# A nanobody against an Asgard LexA DNA-binding domain protein

The target is a LexA repressor DNA-binding domain-containing protein from the Asgard group, and the binder is a 116-residue nanobody.

Target sequence: MSTDLTDLQQRVLALVSKDSHRPSAITRVLVSRRFPCDQNQVNQALLELEKKGLVERFTAKTWVATSKGQSEVQGT

Starting nanobody: QLQLVESGGGLVQAGGSLRLSCTASGSTYNMGWFRQGPGKEREFVAVILLIGGPTYYVDSVKGRFTISRDNAKNTLYLQMNSLKSEDTAVYYCAAKISSDLDQVYWGKGTRVTVSS

Computed backbone of the complex, before any changes:
Amino acid sequence: MSTDLTDLQQRVLALVSKDSHRPSAITRVLVSRRFPCDQNQVNQALLELEKKGLVERFTAKTWVATSKGQSEVQGT
Amino acid sequence: QLQLVESGGGLVQAGGSLRLSCTASGSTYNMGWFRQGPGKEREFVAVILLIGGPTYYVDSVKGRFTISRDNAKNTLYLQMNSLKSEDTAVYYCAAKISSDLDQVYWGKGTRVTVSS
């Protein structure tokens, strides 16, 4: 639990680690849970998480958590 | 160039099952199944990560489809159960060869038709 993540980045990582793998789906889930954001912000969060090795792109529209990203979410 | 060859598609009645296979010509990193239905964009179905990594599924197939791989045979599988007409699509195998390269390799696809 050593990585400094913004609140948005932390929420995006949690969703990618489970059920939401498309930026549009992630955005829709966050907005439905009353976390205001748009898809551009989600895309930027995904890019920052990628730089940290916590997620990776399978395709331009499909993101998955790495083993490191799964460990980050599960380290409570 | 990595080559991916899908097989196992066909015509099946709703509620039925099919097992898709995809054989890779060499070692792969992450692999997945995507599908393209009539008049739709190609969409994510399932991905399996290398080295005991997790599997991920689109919500509409969870509990019905199972992705697996046999690394000794360089083969990816998709077991499709409880098929619905909305599962009708061309199914594509996809693979990456490393975490460092963005190139995704695609098979030619195998057609699955689910009749009601």
């Amino acid at each position: 639990m050593s990585t400094d993540l913004t609140d948005l980045q932390q929420r995006v990582l949690a969703l990618v680690s489970k059920d939401s793998h498309r930026p549009s789906a992630i955005t829709r889930v966050l907005v439905s849970r009353r976390f205001p954001c748009d898809q551009n912000q989600v895309n930027q969060a995904l890019l920052e998480l990628e730089k940290k090795g916590l997620v990776e792109r399978f395709t331009a529209k499909t993101w998955v958590a790495t083993s490191k990203g799964q460990s980050e979410v599960q380290g409570t | 160039q990595l080559q991916l060859v899908e097989s196992g598609g066909g015509l099946v009645q709703a509620g039925g099952s099919l097992r898709l296979s995809c054989t890779a010509s060499g070692s792969t990193y992450n692999m997945g199944w995507f599908r393209q239905g009539p008049g739709k964009e190609r969409e994510f179905v399932a991905v399996i990560l290398l080295i005991g990594g997790p599997t991920y599924y689109v919500d509409s197939v969870k509990g019905r489809f199972t992705i697996s791989r046999d690394n000794a045979k360089n083969t990816l599988y998709l077991q499709m159960n409880s098929l619905k007409s909305e599962d009708t699509a061309v199914y594509y195998c996809a693979a990456k060869i490393s975490s460092d390269l963005d190139q995704v390799y695609w098979g030619k696809g195998t057609r699955v038709t689910v009749s009601s």

Every structure here is predicted, and every verdict on binding is computed from those models rather than measured. Residues are numbered sequentially along each chain, not by an antibody scheme.

The starting nanobody lies across the target's strands, gathering Asn30, Phe34, Val47, Ala94 and Lys96 around target Phe58. Its Tyr29 and Asn30 hydrogen-bond to target Glu56, and its Lys96 to the backbone of target Arg57. Binder Tyr56 rests against target Ser17, His21 and Val64, with hydrogen bonds to Gln70 and the Ala65 backbone.

Each round edits the nanobody's parent sequence, the best design so far, and only an improvement replaces it.

## Round 1: asparagine 30 to tyrosine, proline 54 to glutamate, tyrosine 56 to asparagine

These edits make a poorer predicted binder, and the parent sequence stays. The variant has no reliable placement, so its contacts are unknown. Asparagine probably cannot cover the surface that Tyr56 occupies on target His21 and Val64, but replacing Asn30 also puts a hydrogen bond to target Glu56 at risk.

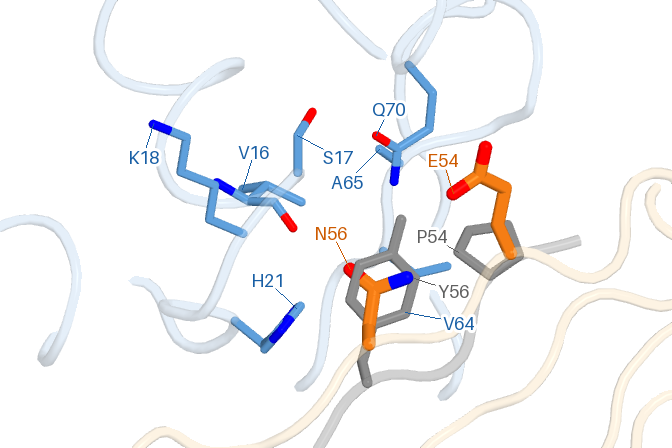
Tyrosine 56 to asparagine and proline 54 to glutamate near target His21, Val64 and Gln70, with old side chains gray, new ones orange and target residues blue. The close-ups each come from a single predicted structure, whose polar contacts are dashed; the discussion ignores those that don't recur across predictions.

## Round 2: glycine 32 to leucine, serine 99 to glutamine

Predicted affinity is far lower, and both edits are dropped. In the parent sequence, Gly32 just grazes target Phe58, while Ser99 has no lasting contact. Leucine may crowd the Phe58 ring, although the modelled complex is too uncertain to show this.

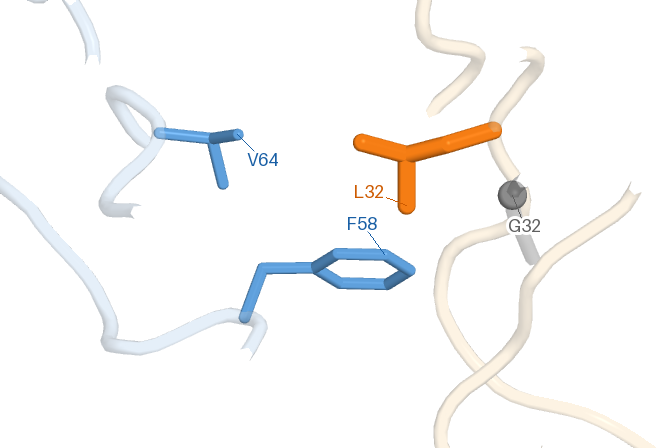
Glycine 32 to leucine, beside target Phe58 and Val64.

## Round 3: tyrosine 56 to arginine

This single edit gives a much poorer predicted binder and is discarded. No dependable binding mode emerges. Tyrosine offers a flat ring to target His21 and Val64 while hydrogen-bonding to Ala65 and Gion70's side of the patch; flexible, charged arginine plausibly cannot reproduce that fit.

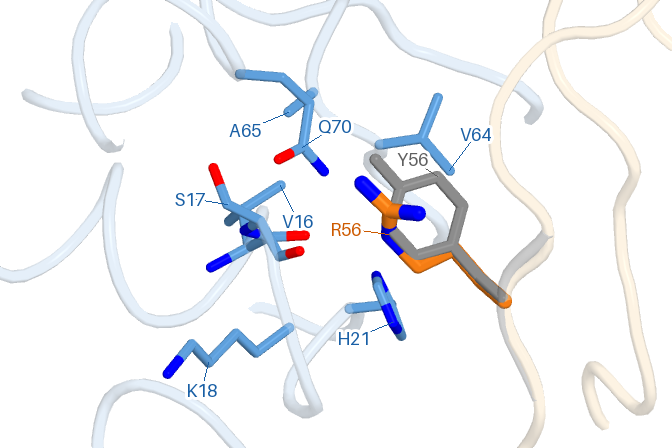
Tyrosine 56 to arginine, overlaid on the parent's pose near target His21, Val64 and Gln70.

## Round 4: glycine 32 to tryptophan, alanine 94 to serine, lysine 96 to tryptophan

The variant has much lower predicted affinity and is not kept. All three positions border target Phe58 in the parent sequence. Two tryptophans could overfill that space, and the bond from Lys96 to target Arg57 may go too, but the new geometry is unresolved.

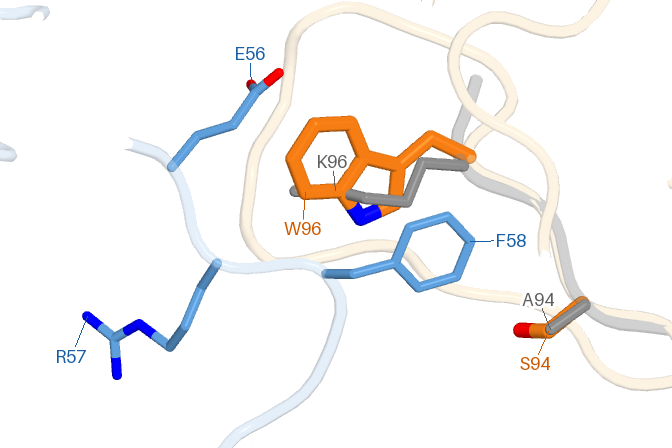
Lysine 96 to tryptophan and alanine 94 to serine, overlaid on the parent's pose near target Glu56, Arg57 and Phe58.

## Round 5: isoleucine 51 to aspartate, tyrosine 56 to histidine

The result is a better predicted binder and becomes the parent sequence. His56 retains the packing on target His21 and Val64 and the hydrogen bond to the Ala65 backbone, suggesting that a smaller aromatic ring can serve. It loses target Ser17 and Gln70 but packs against Ala65, while binder Pro54 settles onto target Thr66 and Gln70. Asp51 makes no consistent contact, and neither edit can be credited alone.

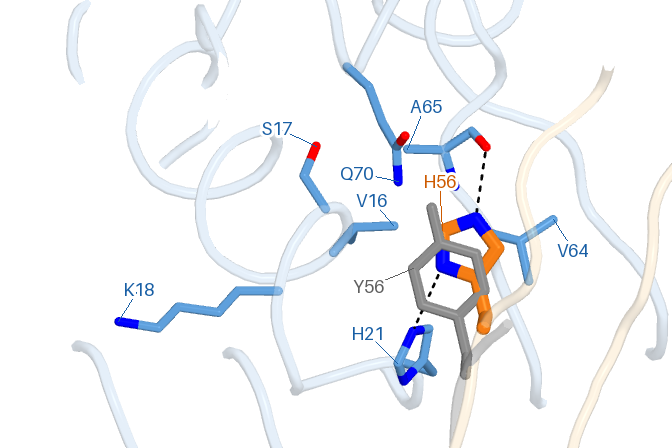
Tyrosine 56 to histidine, among target His21, Val64, Ala65 and Gln70.

## Round 6: glycine 32 to tryptophan, histidine 56 to tryptophan, lysine 96 to tyrosine

Predicted affinity is far lower, leaving the parent sequence in place. The edits replace binder His56 and Lys96, both hydrogen-bonded to the target backbone, and add bulk beside target Phe58. Any of these could matter, and no trustworthy structure separates them.

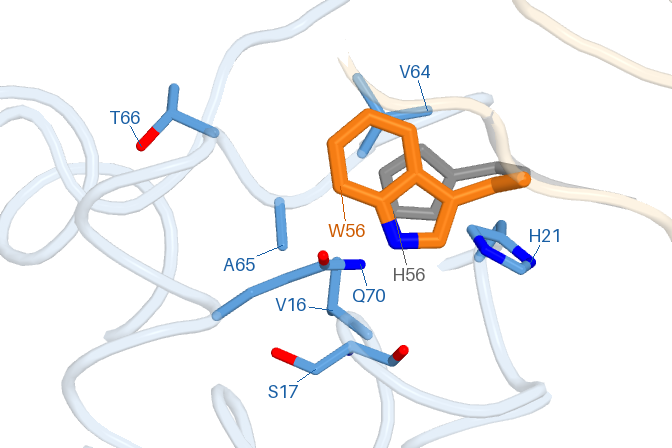
Histidine 56 to tryptophan, superimposed on the parent's pose near target His21, Val64 and Ala65.

## Round 7: proline 54 to lysine, histidine 56 to tryptophan, lysine 96 to methionine

This combination is a much poorer predicted binder and is set aside. Its position on the target is uncertain. Tryptophan may be too large for the site by target His21, methionine lacks lysine's hydrogen-bonding amine, and losing Pro54 could disturb packing on target Thr66, Ser67 and Gln70.

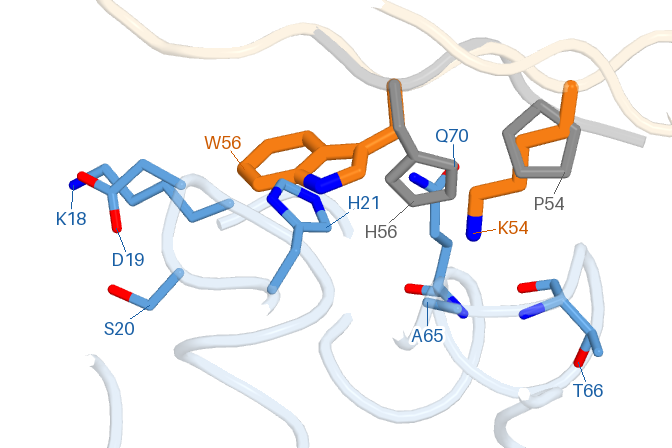
Histidine 56 to tryptophan and proline 54 to lysine, overlaid on the parent's pose near target His21, Thr66 and Gln70.

## Round 8: proline 54 to leucine

Predicted affinity is higher, and Leu54 joins the parent sequence. Leucine lies against target Thr66 and Gln70, whereas proline also touched Ser67, so the contacts alone do not explain the gain. A larger nonpolar side chain or a less constrained backbone may fit this surface more comfortably.

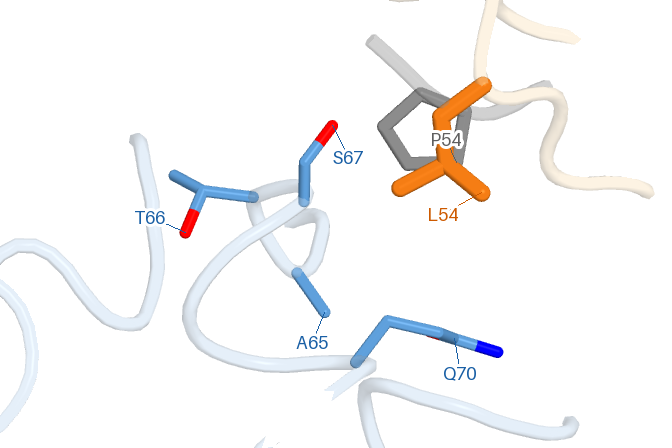
Proline 54 to leucine, beside target Thr66, Ser67 and Gln70.

## Round 9: tyrosine 29 to phenylalanine, leucine 49 to asparagine, alanine 94 to aspartate

A far poorer predicted binder results, and no edit is retained. The model finds no convincing arrangement. Phenylalanine lacks the hydroxyl that Tyr29 can offer target Glu56, asparagine makes a contact with target Thr66 polar, and aspartate brings charge beside target Phe58, where shedding water would probably be costly.

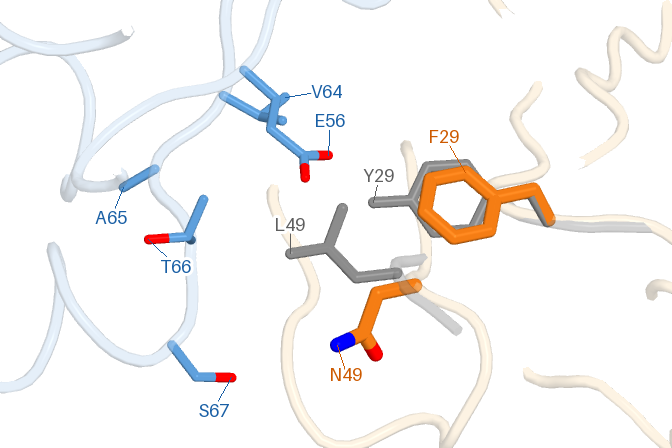
Leucine 49 to asparagine and tyrosine 29 to phenylalanine, overlaid on the parent's pose near target Glu56, Val64 and Thr66.

## Round 10: leucine 54 to aspartate, lysine 96 to phenylalanine

The pair has far lower predicted affinity and is dropped. With the new contacts undetermined, the likely costs are the loss of leucine's packing on target Thr66 and Gln70 and of lysine's hydrogen bond to target Arg57.

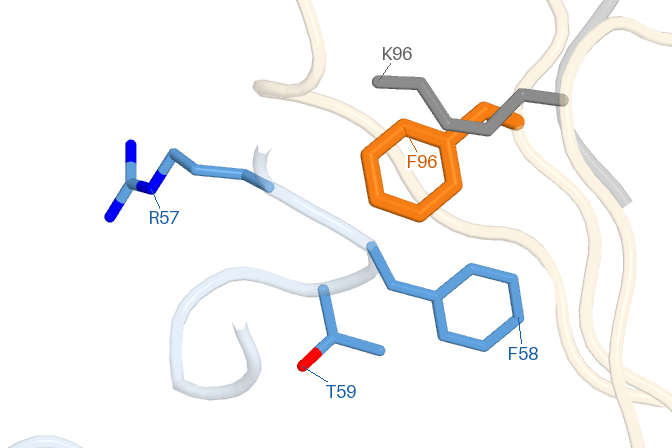
Lysine 96 to phenylalanine, beside target Arg57, Phe58 and Thr59.

## Round 11: asparagine 30 to histidine, lysine 96 to threonine

This is a much poorer predicted binder, so the parent sequence stands. His30 preserves asparagine's contacts with target Glu56 and Phe58. Thr96 still touches Phe58 but makes no bond to the target Arg57 backbone, and binder Tyr29 stops packing against Glu56. Threonine's short reach is the likelier cause, though the edits are not tested separately.

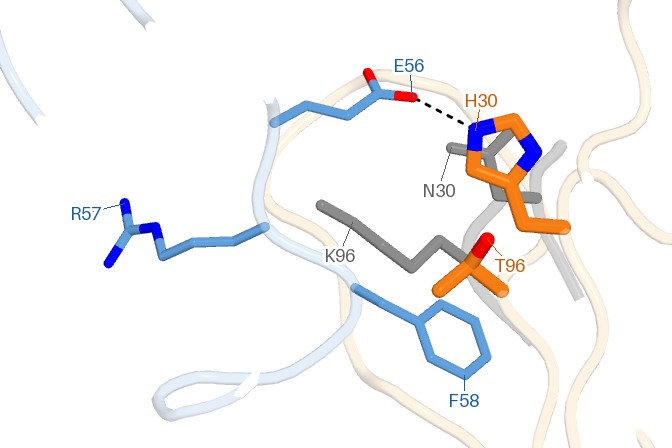
Asparagine 30 to histidine and lysine 96 to threonine, near target Glu56, Arg57 and Phe58.

## Round 12: leucine 49 to glutamine, leucine 54 to aspartate, alanine 95 to aspartate

Predicted affinity is much lower, and the edits are discarded. Both leucines lean on target Thr66 in the parent sequence, and Ala95 lies at the fringe of target Phe58. Polar replacements may weaken this packing or unsettle the nanobody itself; the variant cannot be placed well enough to tell.

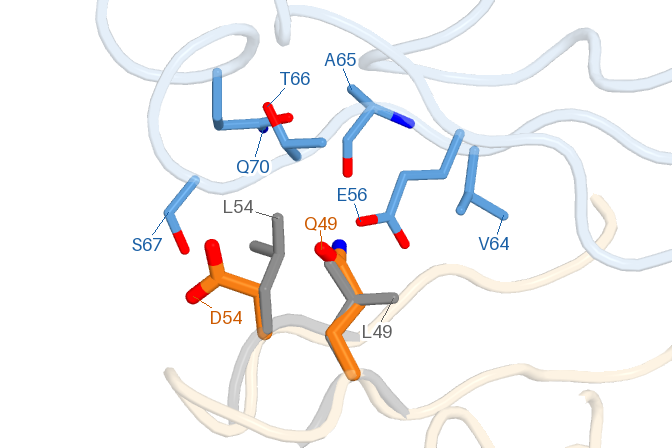
Leucine 49 to glutamine and leucine 54 to aspartate, superimposed on the parent's pose near target Val64, Thr66 and Gln70.

## Round 13: asparagine 30 to glutamine, glycine 32 to lysine, leucine 49 to valine

Together these give a far poorer predicted binder, which is not carried forward. Its docking is ambiguous. Lysine may crowd target Phe58, as suspected of other replacements for Gly32, although the two milder edits could also disturb contacts with target Glu56 and Thr66.

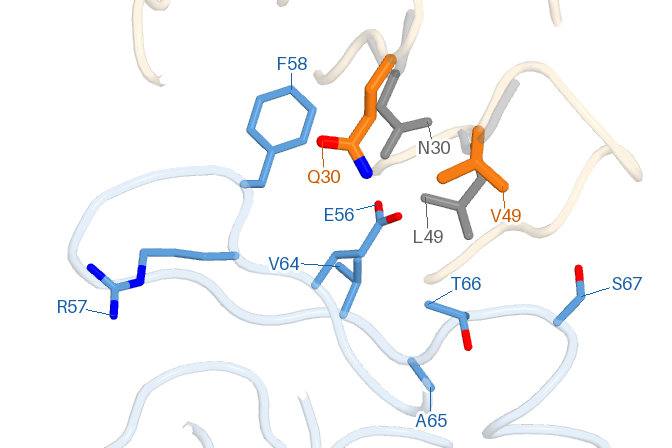
Asparagine 30 to glutamine and leucine 49 to valine, overlaid on the parent's pose near target Glu56, Phe58 and Thr66.

## Round 14: asparagine 30 to serine, histidine 56 to tyrosine

Predicted affinity is higher, and both edits enter the parent sequence. Ser30 maintains the contacts with target Glu56 and Phe58, while the restored Tyr56 again hydrogen-bonds to target Gln70.

Elsewhere, binder Asp51 bonds to the backbone of target Ser67, Leu54 shifts from target Gln70 to Ser67, and Lys96 forms a salt bridge with target Glu56. These gains appear to outweigh the loss of Tyr29's hydrogen bond to Glu56 and Leu49's contact with target Thr66.

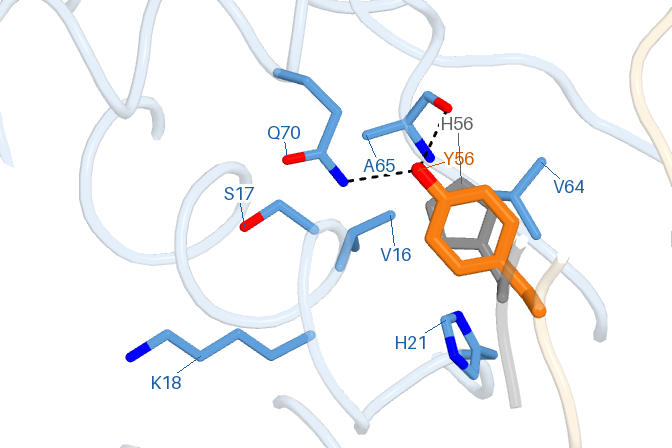
Histidine 56 to tyrosine, among target His21, Val64, Ala65 and Gln70.

## Round 15: isoleucine 97 to glutamate, serine 99 to glycine, aspartate 100 to proline

The variant is a far better predicted binder and becomes the parent sequence. None of the old residues holds a steady contact, nor do Glu97 and Gly99, but Pro100 now rests on target Glu56. Binder Leu101 reaches target Glu50, and Leu49 gains packing on target Phe58 as Lys96 loses it. Glycine and proline may reshape the loop, and removing Asp100 may ease repulsion from Glu56, but the credit belongs to the set.

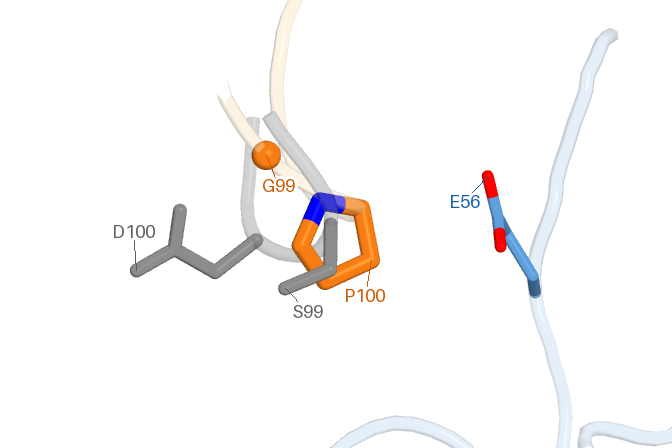
Aspartate 100 to proline and serine 99 to glycine, near target Glu56.

## Round 16: valine 47 to threonine, proline 100 to lysine

Predicted affinity is far lower, and neither edit is kept. Thr47 holds target Phe58 but loses Val64, and Lys100 finds no stable partner despite a charge complementary to target Glu56. Binder Ala94 and Lys96 regain Phe58, while Leu49 leaves it and Phe34 leaves target Thr59. Nonpolar fit and loop shape seem to matter more here than added polarity.

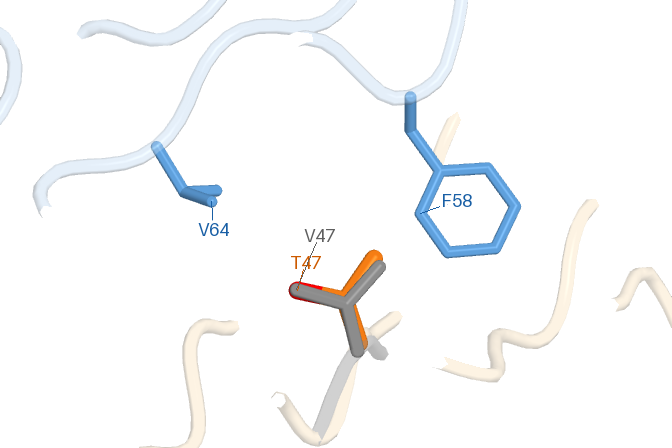
Valine 47 to threonine, beside target Phe58 and Val64.

## Round 17: methionine 31 to aspartate, aspartate 51 to asparagine

These edits yield a much poorer predicted binder and are dropped. Asp51 packs against target Ser67 and bonds to its side chain and backbone, whereas Asn51 keeps only a backbone hydrogen bond. Asp31, like methionine, scarcely meets target Phe58, so it may act through the nanobody's fold. Binder Pro100 and Leu101 lose their target contacts, and Ala94 and Lys96 replace Leu49 against Phe58.

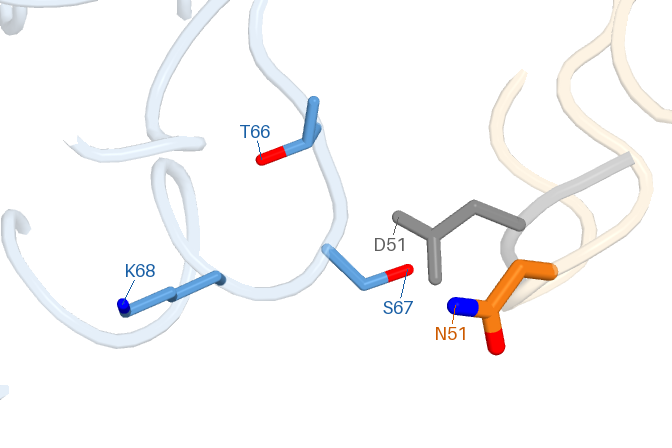
Aspartate 51 to asparagine, beside target Thr66, Ser67 and Lys68.

## The final design and what the target favors

The best design comes from round 15. It is a far better predicted binder than the start, with a confidently modelled interface, and differs by carrying Ser30, Asp51, Leu54, Glu97, Gly99 and Pro100.

Final nanobody: QLQLVESGGGLVQAGGSLRLSCTASGSTYSMGWFRQGPGKEREFVAVILLDGGLTYYVDSVKGRFTISRDNAKNTLYLQMNSLKSEDTAVYYCAAKESGPLDQVYWGKGTRVTVSS

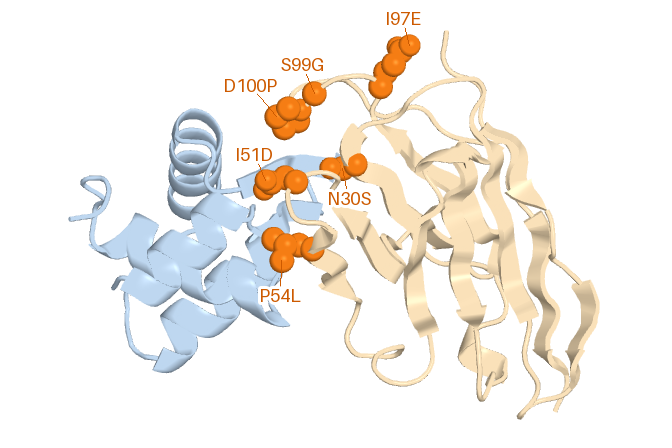
The final complex, with the target pale blue, the binder pale orange and side chains that differ from the start as orange spheres.

The predictions favor a nonpolar cradle for target Phe58, built from binder Phe34, Val47, Leu49 and Val104, with glycine retained at 32. Against target His21, Val64 and Ala65, they favor a hydrogen-bonding ring of moderate size at binder position 56, tyrosine or histidine. Leucine at 54 suits target Thr66, and a loop presenting Pro100 and Leu101 extends the interface over target Glu56 and Glu50.

Polar partners surround this core in the model. Binder Lys96 engages target Glu56 and the Arg57 backbone, Ser30 bonds to Glu56, and Asp51 holds target Ser67. Binder Glu41 and Lys62 form salt bridges with target Lys61 and Asp19, respectively.

The clearest thing to avoid is arginine at binder position 56. On the evidence of combined edits only, the predictions also disfavor tryptophan at 56, bulk at 32, polar side chains at 47, 49 and 94, charge at 54, and replacing Asp51, Lys96 or Pro100.